The target was a thioredoxin from Bacteroidota, a small redox protein, and the starting design was a 94-residue minibinder. All structures were modelled, and the effect of each mutation on binding was assessed by computation rather than experiment.

Target sequence: MIAKFKNIINCKRPVLVDFYADWCGPCKQMPPILKQVKSELTENIKIIKVDVDRNPNIASKYKIRSIPTLMLFKDGELKWSGMGVRPASEVKSIVEQYL

Starting design: GPYELTEEDRERLRRALEEMRRARSGREAFRIFRRAMSEVSEGWAGAPEAIMLYRVIREMVRRGASAEELVRLFEAALRGDFEPLRRARRELAR

Here is the predicted structure of the unmutated complex.
Amino acid sequence: MIAKFKNIINCKRPVLVDFYADWCGPCKQMPPILKQVKSELTENIKIIKVDVDRNPNIASKYKIRSIPTLMLFKDGELKWSGMGVRPASEVKSIVEQYL
Amino acid sequence: GPYELTEEDRERLRRALEEMRRARSGREAFRIFRRAMSEVSEGWAGAPEAIMLYRVIREMVRRGASAEELVRLFEAALRGDFEPLRRARRELAR
Repeated sequence: MIAKFKNIINCKRPVLVDFYADWCGPCKQMPPILKQVKSELTENIKIIKVDVDRNPNIASKYKIRSIPTLMLFKDGELKWSGMGVRPASEVKSIVEQYL
Repeated sequence: GPYELTEEDRERLRRALEEMRRARSGREAFRIFRRAMSEVSEGWAGAPEAIMLYRVIREMVRRGASAEELVRLFEAALRGDFEPLRRARRELAR
């Protein structure tokens, strides 16, 4: 899992990662936000979701202390992270800084 | 702070707690707890203490914990007392 994750984020295209859990009420607000971001940025962004309960090693490595948490990677490097639910316009603006 | 509960969410969780008290098993109480956590709209359900609470309760249930044991931790957490949770976590690590 962690090795596969490292391969996924090692990408020239920005990779936006949504750390979530199924039991987390506020996490349910993220899917429509991410759908909007993906629809506006299309192939310029890759979006993946990581369930922190099924991927404890990944959550531990990136020190996920709260959920939802978004992280933006490019070329395998963490460029930005944000805790909590954020509007699609903010997320899009952040991703655009790294296109 | 950013992990505070609204009065509505707090009442929702208190109602779930009472439902858990009437549960016939730890597994039934856990299902009630999990549903309640998923229904909280505020960030509390995603806070570090809430994540620890969920994980500790889940492991306690896997080890056969009773509904009463789960209620004790959840009730304390709702009043902001996380020491029972930390103690339970340490005991699970042994």

The binder engaged the target mainly through its second and third helices and the loop between them. Binder R34, M37, S38, I51 and Y54 surrounded target W23, and I51 also reached target S66 and I67. Hydrogen bonds involving backbone atoms linked binder M37 to target G25, S38 to target W23 and K28, S41 to target Q29, and G46 to target I67. Binder Y3, A45 and P48 rested against target S66, P26 and R65, respectively, while binder R55 and R58 formed salt bridges with target D53. This design was the initial baseline, and each variant was built on and compared with the baseline then current.

## Variant 1: R34H/V40W/R55M

Binder R34 had lain against target W23, V40 had grazed target G25 and P26, and R55 had paired with target D53. The modelled interaction became much weaker, and no reliable complex was obtained. Added loop bulk or the loss of a charge pair may have contributed, but the mutations were not separated.

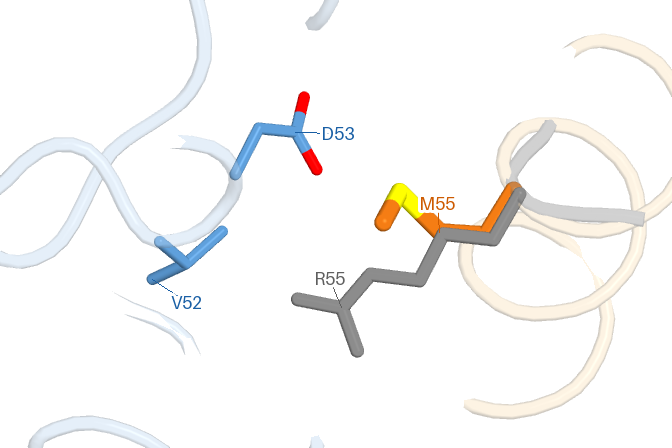
R55M near target V52 and D53, overlaid on the baseline complex, with the old side chain gray, the new one orange and target residues blue. Here and below, any dashes link polar atoms that lie close in one sampled model; only those that persist from model to model count as bonds in the text.

## Variant 2: M37W/S38F/R58N

Binder M37 and S38 had flanked target W23 and hydrogen-bonded to the segment around it, while R58 had paired with target D53. The variant was far inferior by the score and could not be placed with confidence. Two large aromatic rings may have crowded a helix that approached the target backbone closely.

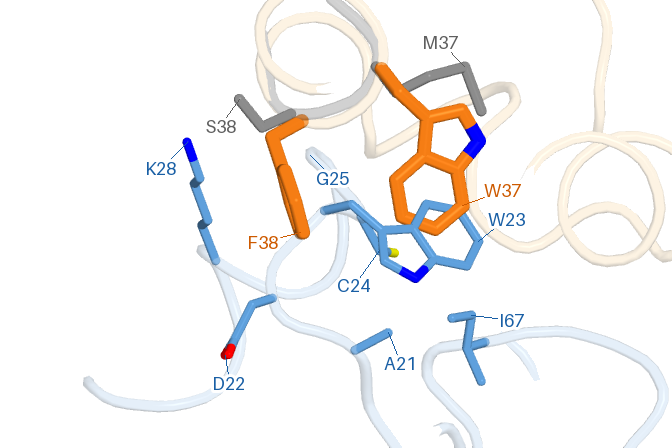
S38F and M37W near target W23, G25 and K28, overlaid on the baseline complex.

## Variant 3: A47G

Binder loop residue A47 had made only slight contact with target R65 and S66. Its replacement was expected to enhance affinity, and the variant became the baseline. G47 remained just as peripheral, and binder R34 lost its contact with target W23, so the contacts did not explain the gain. Glycine may have eased the turn into helix 3.

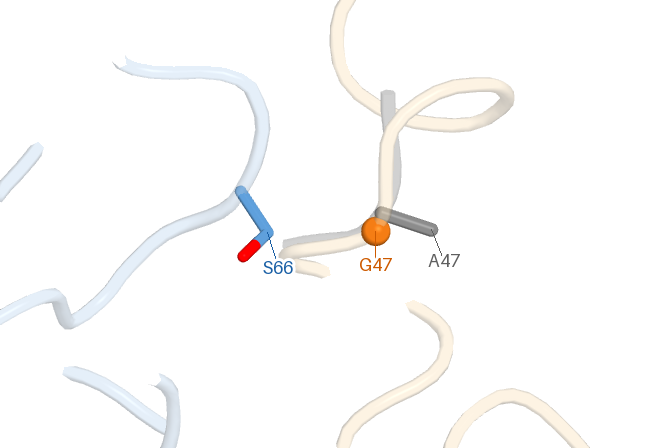
A47G beside target S66.

## Variant 4: I51L

Binder I51, in helix 3, had sat against target W23, S66 and I67. Predicted affinity was essentially unchanged, and I51 was kept. Leucine contacted target W23, R65 and S66, while binder R34 and P48 gained contacts with target W23 and S66, respectively. The two hydrophobic isomers apparently filled the space about equally well.

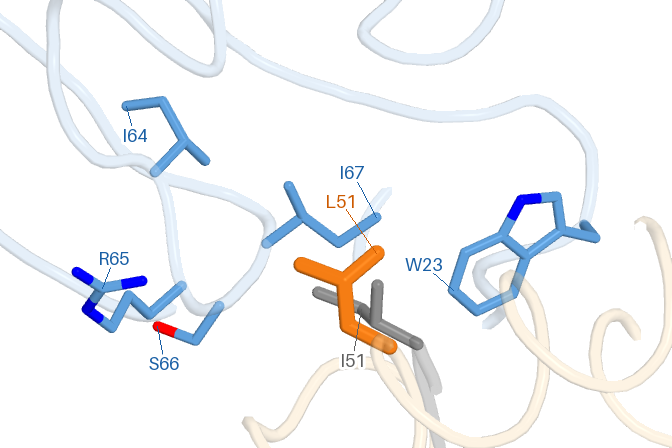
I51L among target W23, R65, S66 and I67.

## Variant 5: I51S

The same isoleucine, spanning target W23, S66 and I67, was changed to serine. The modelled interaction weakened sharply. S51 only brushed those residues and target R65, suggesting that a small polar side chain left the space between the tryptophan and the neighbouring target loop underfilled.

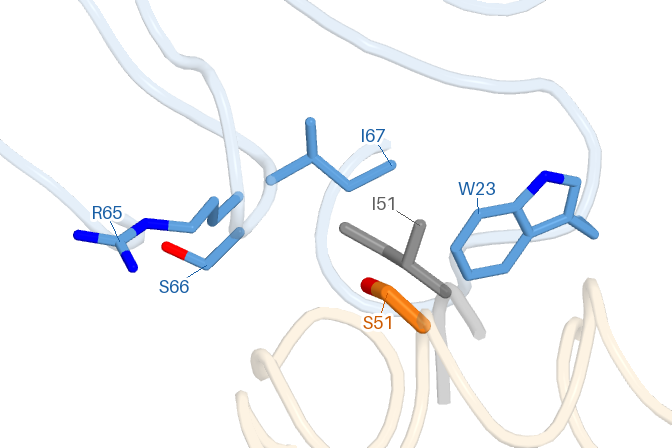
I51S with target W23, R65, S66 and I67.

## Variant 6: M37E

Binder M37 had contacted target W23 and formed a main-chain hydrogen bond with target G25. Glutamate was expected to reduce affinity greatly, and no dependable binding mode emerged. Because it could in principle make the same backbone bond, the likelier problem was a charge placed in a partly buried, nonpolar setting.

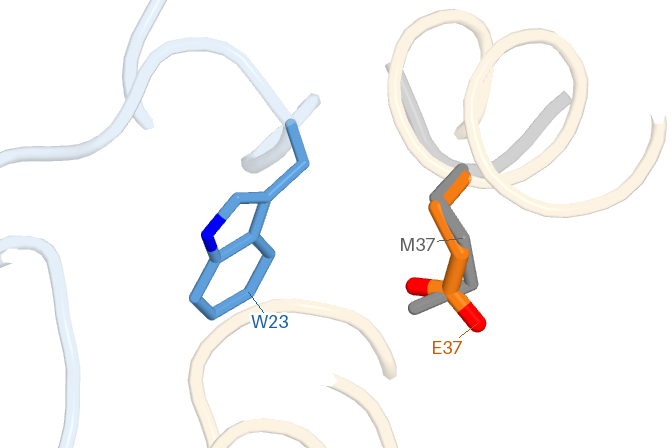
M37E next to target W23.

## Variant 7: R58E

Binder R58 had formed a salt bridge with target D53. Reversing its charge left the score about level, and the baseline was retained. E58 had no persistent target contact, but binder Y3 gained a hydrogen bond to target S66 and R34 again met target W23. The salt bridge thus appeared dispensable in this background, perhaps because it was exposed to solvent.

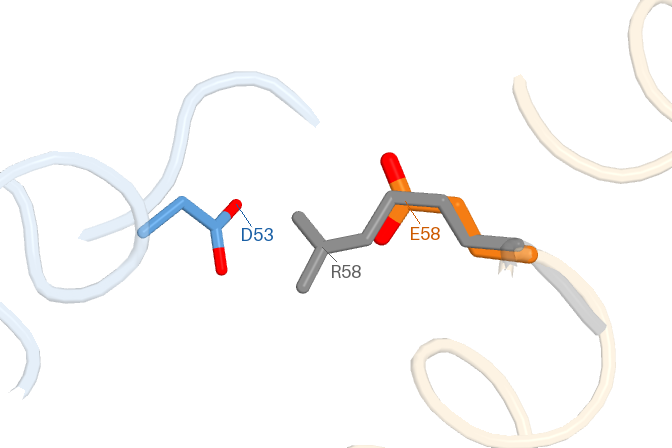
R58E near target D53.

## Variant 8: G47A/P48S/Y54D

Binder G47 and P48 had lightly touched target R65 and S66, and Y54 had leaned on target W23. This combination was far inferior by the score, with no trustworthy complex. Alanine at 47 had been compatible with the starting interface, so suspicion fell mainly on the lost proline or the aspartate beside the tryptophan.

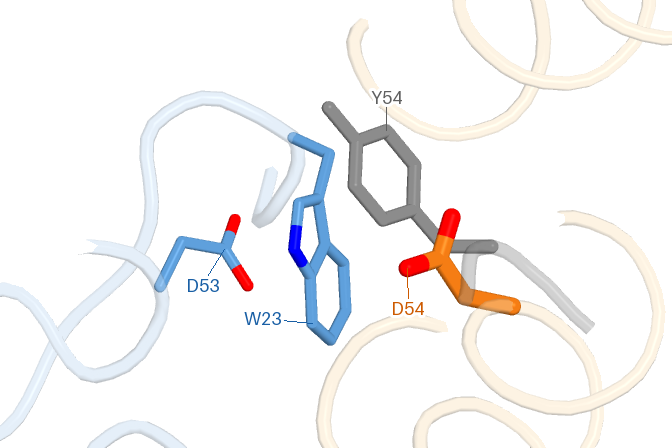
Y54D with target W23 and D53.

## Variant 9: S38A/A45N/R58I

Binder S38 had engaged target W23 and K28, A45 had rested on target P26, and R58 had paired with target D53. A large reduction in affinity was expected, and the binder's placement became uncertain. Since variant 7 had tolerated losing the salt bridge, the changes at 38 and 45, both close to the target, seemed likelier causes.

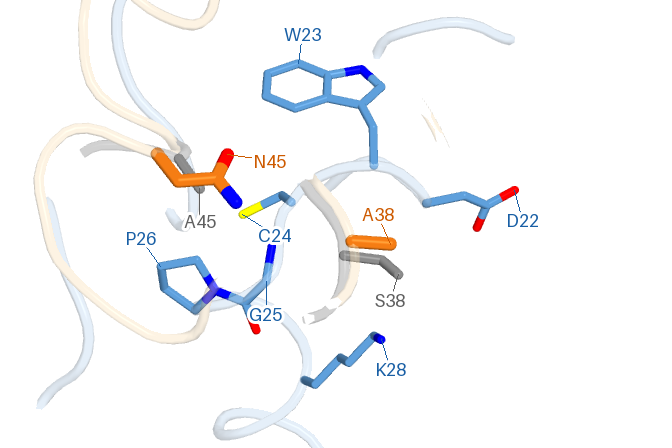
S38A and A45N near target W23, P26 and K28.

## Variant 10: G46M

Binder G46 had formed a backbone hydrogen bond with target I67. The modelled interaction stayed about as strong, and glycine was retained. M46 preserved that bond and contacted target W23, C24 and P26. Binder W44 gained a backbone bond to target V85, but A45 lost its contact with target P26. The loop evidently had room for methionine without drawing a net benefit from it.

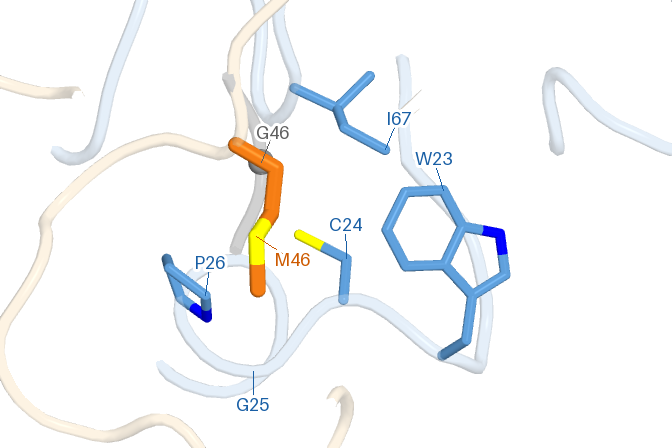
G46M with target W23, C24, P26 and I67.

## Variant 11: I51Y

Binder I51, still set against target W23, S66 and I67, was replaced by tyrosine. The variant was superior by the score and became the baseline. Y51 kept those contacts and extended to target I64 and R65, while binder R34 and P48 gained contacts with target W23 and S66, respectively. The broad ring probably filled this space more completely than isoleucine or leucine.

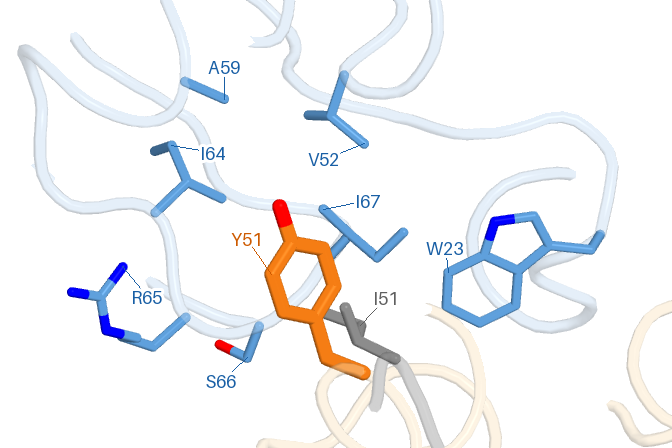
I51Y amid target W23, V52 and I64 to I67.

## Variant 12: E11R/R34K/Y54I

Binder E11, in helix 1, had made no lasting target contact, R34 had touched target W23, and Y54 had touched target W23 and D53. The modelled interaction grew stronger, and all three mutations were carried forward. K34 and I54 both lay against target W23, R11 made no stable contact, and binder M37 no longer packed against the tryptophan. Aliphatic surfaces may have fitted the indole better, although no single mutation could be credited.

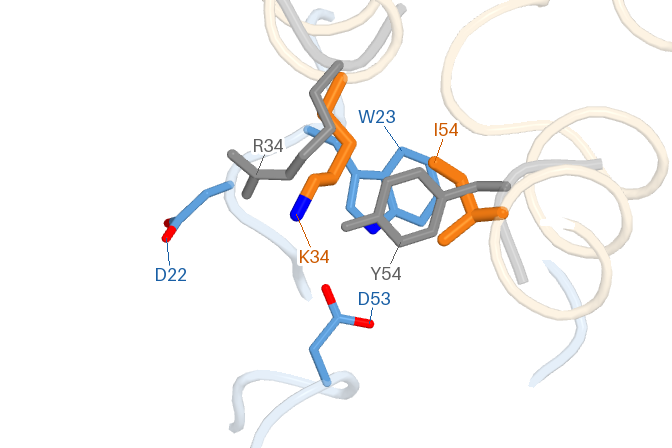
R34K and Y54I around target D22, W23 and D53.

## Variant 13: P48D/Y51S/R58N

Binder P48 had contacted target S66, Y51 had by now spanned target W23, V52 and I64 to I67, and R58 had paired with target D53. The mutations were expected to reduce affinity severely, and no convincing complex formed. Serine at 51 had already been damaging alone and may have been sufficient here.

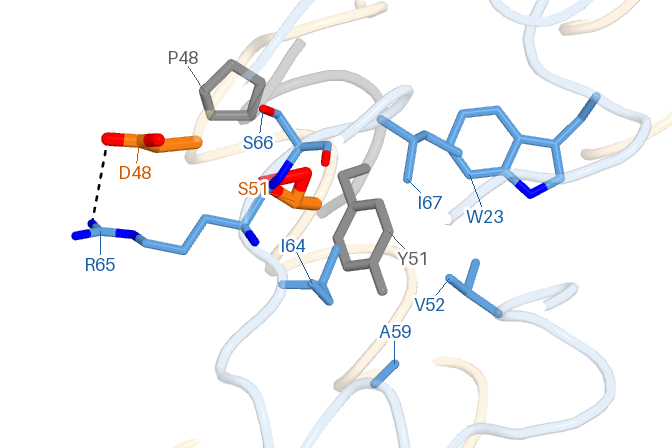
Y51S and P48D near target W23, V52 and I64 to I67.

## Variant 14: K34Y/M37R/S38D

In binder helix 2, K34 had contacted target W23, M37 had bonded to the backbone of target G25, and S38 had engaged target W23 and K28. The variant scored far below the baseline and lacked a well-defined binding mode. Charges at 37 and 38 may have been costly to bury, consistent with M37E, though Y34 could also have contributed.

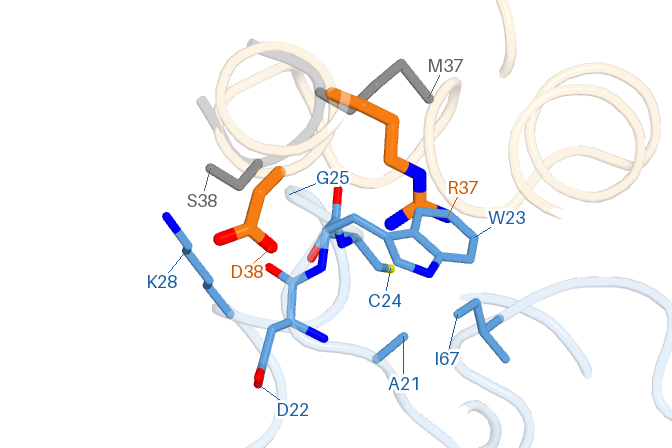
S38D and M37R near target W23, G25 and K28, overlaid on the baseline complex.

## Variant 15: G47T

Binder G47 had skimmed target R65, S66 and I67. With threonine, the modelled interaction became much weaker. T47 still grazed target R65 and S66, and binder M37 regained contact with target W23, so the contacts offered little explanation. A β-branched residue may have strained a turn that accepted alanine and preferred glycine.

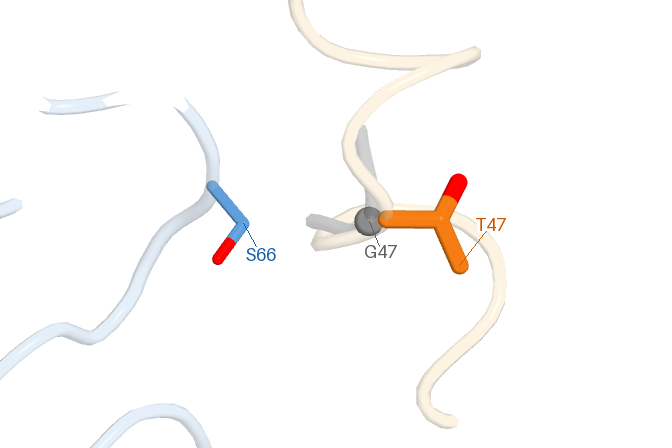
G47T beside target S66.

## Variant 16: E42S

Binder loop residue E42 had made marginal contact with target P26. Serine was expected to enhance affinity and was adopted into the baseline. S42 was equally marginal, but binder Y3 gained a hydrogen bond to target S66. The benefit was probably indirect, perhaps arising from a better-settled loop.

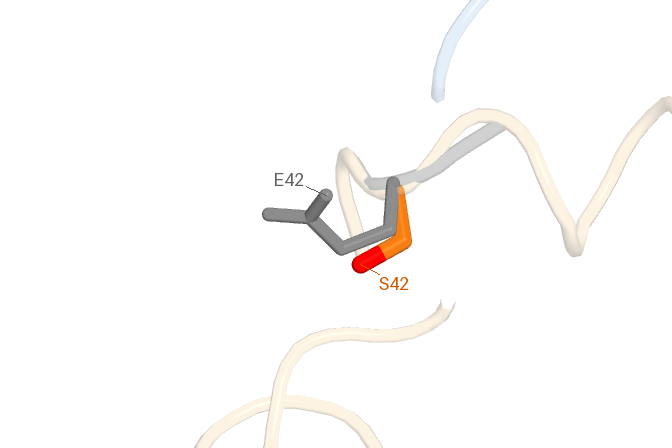
E42S, with no target residue close enough to be drawn.

## Variant 17: S42E/A45I/Y51S

Binder S42 had grazed target P26, A45 had rested on it, and Y51 had covered target W23, V52 and I64 to I67. The result was far inferior by the score, and the complex could not be modelled reliably. Undoing a favorable change at 42 and shrinking residue 51 could plausibly account for this, leaving the effect of A45I unknown.

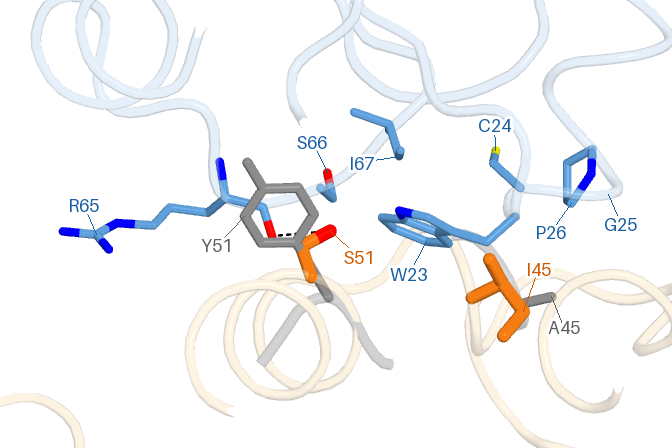
Y51S and A45I near target W23, P26, S66 and I67.

## Variant 18: G47P

Binder G47, at the fringe of target R65, S66 and I67, was changed to proline. Predicted affinity fell steeply. P47 only brushed target S66, binder Y3 and P48 lost their interactions with that residue, and Y51 lost contact with target V52. A rigid ring directly before P48 probably distorted the turn, again pointing to a need for conformational freedom.

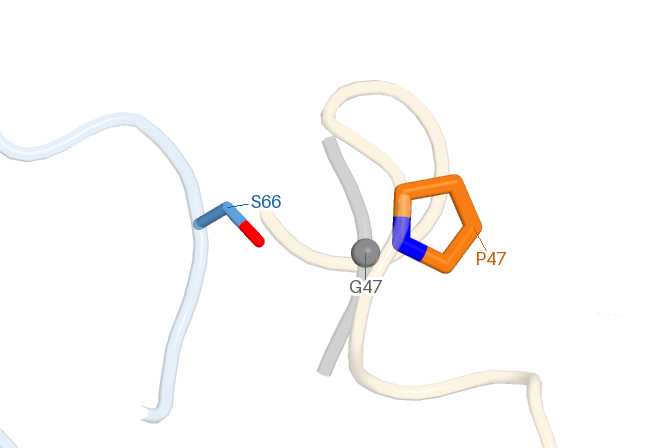
G47P beside target S66.

## Variant 19: Y3L/K34A/Y51R

Binder Y3 had hydrogen-bonded to target S66, K34 had lain against target W23, and Y51 had bridged target W23, V52 and I64 to I67. The modelled interaction was greatly weakened, with no credible placement of the binder. The mutations removed a hydroxyl, shortened a packing side chain and put a charge in a largely nonpolar site, any of which might have mattered.

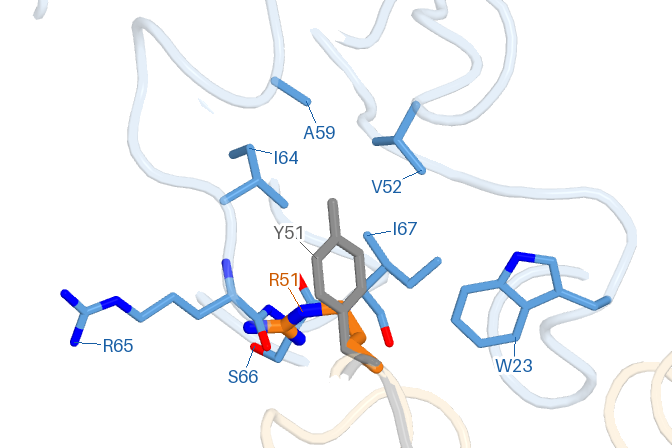
Y51R near target W23, V52 and I64 to I67, overlaid on the baseline complex.

## Resulting design and target preferences

The best design was variant 16, which carried E11R/R34K/E42S/A47G/I51Y/Y54I. It was far superior to the starting design by the score, and its interface was predicted with confidence.

Final design: GPYELTEEDRRRLRRALEEMRRARSGREAFRIFKRAMSEVSSGWAGGPEAYMLIRVIREMVRRGASAEELVRLFEAALRGDFEPLRRARRELAR

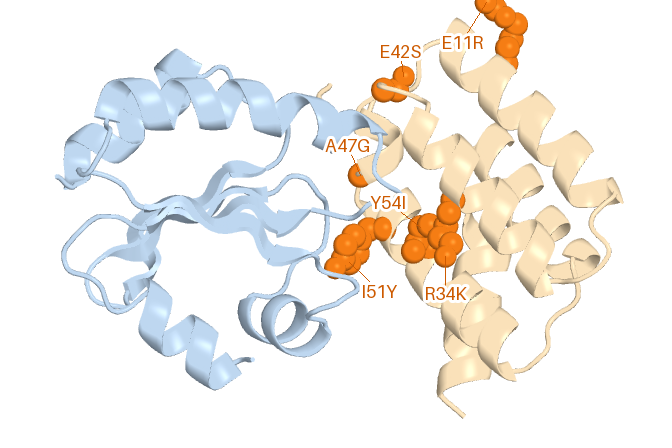
The whole final complex, with the target pale blue, the binder pale orange and side chains that differ from the start shown as orange spheres.

The predictions favored a binder that enclosed target W23 with nonpolar surface while hydrogen-bonding to the nearby backbone. Binder position 51 was best served by a large aromatic residue reaching from target W23 to V52 and I64 to I67. Isoleucine and leucine were serviceable there, whereas serine was strongly disfavored. Binder K34 and I54 lined the tryptophan, although their advantage was seen only together and with E11R.

Binder M37, S38 and G46 supplied the backbone bonds, A45 covered target P26, and Y3 and P48 met target S66. The models favored glycine at binder position 47 and serine over glutamate at 42. Neither extra packing at 46 nor the salt bridge from 58 offered a clear advantage. The predictions argued against threonine or proline at 47 and glutamate at 37, and, less directly because the mutations were combined, against bulky or charged replacements at 37 and 38 and charges at 51 or 54.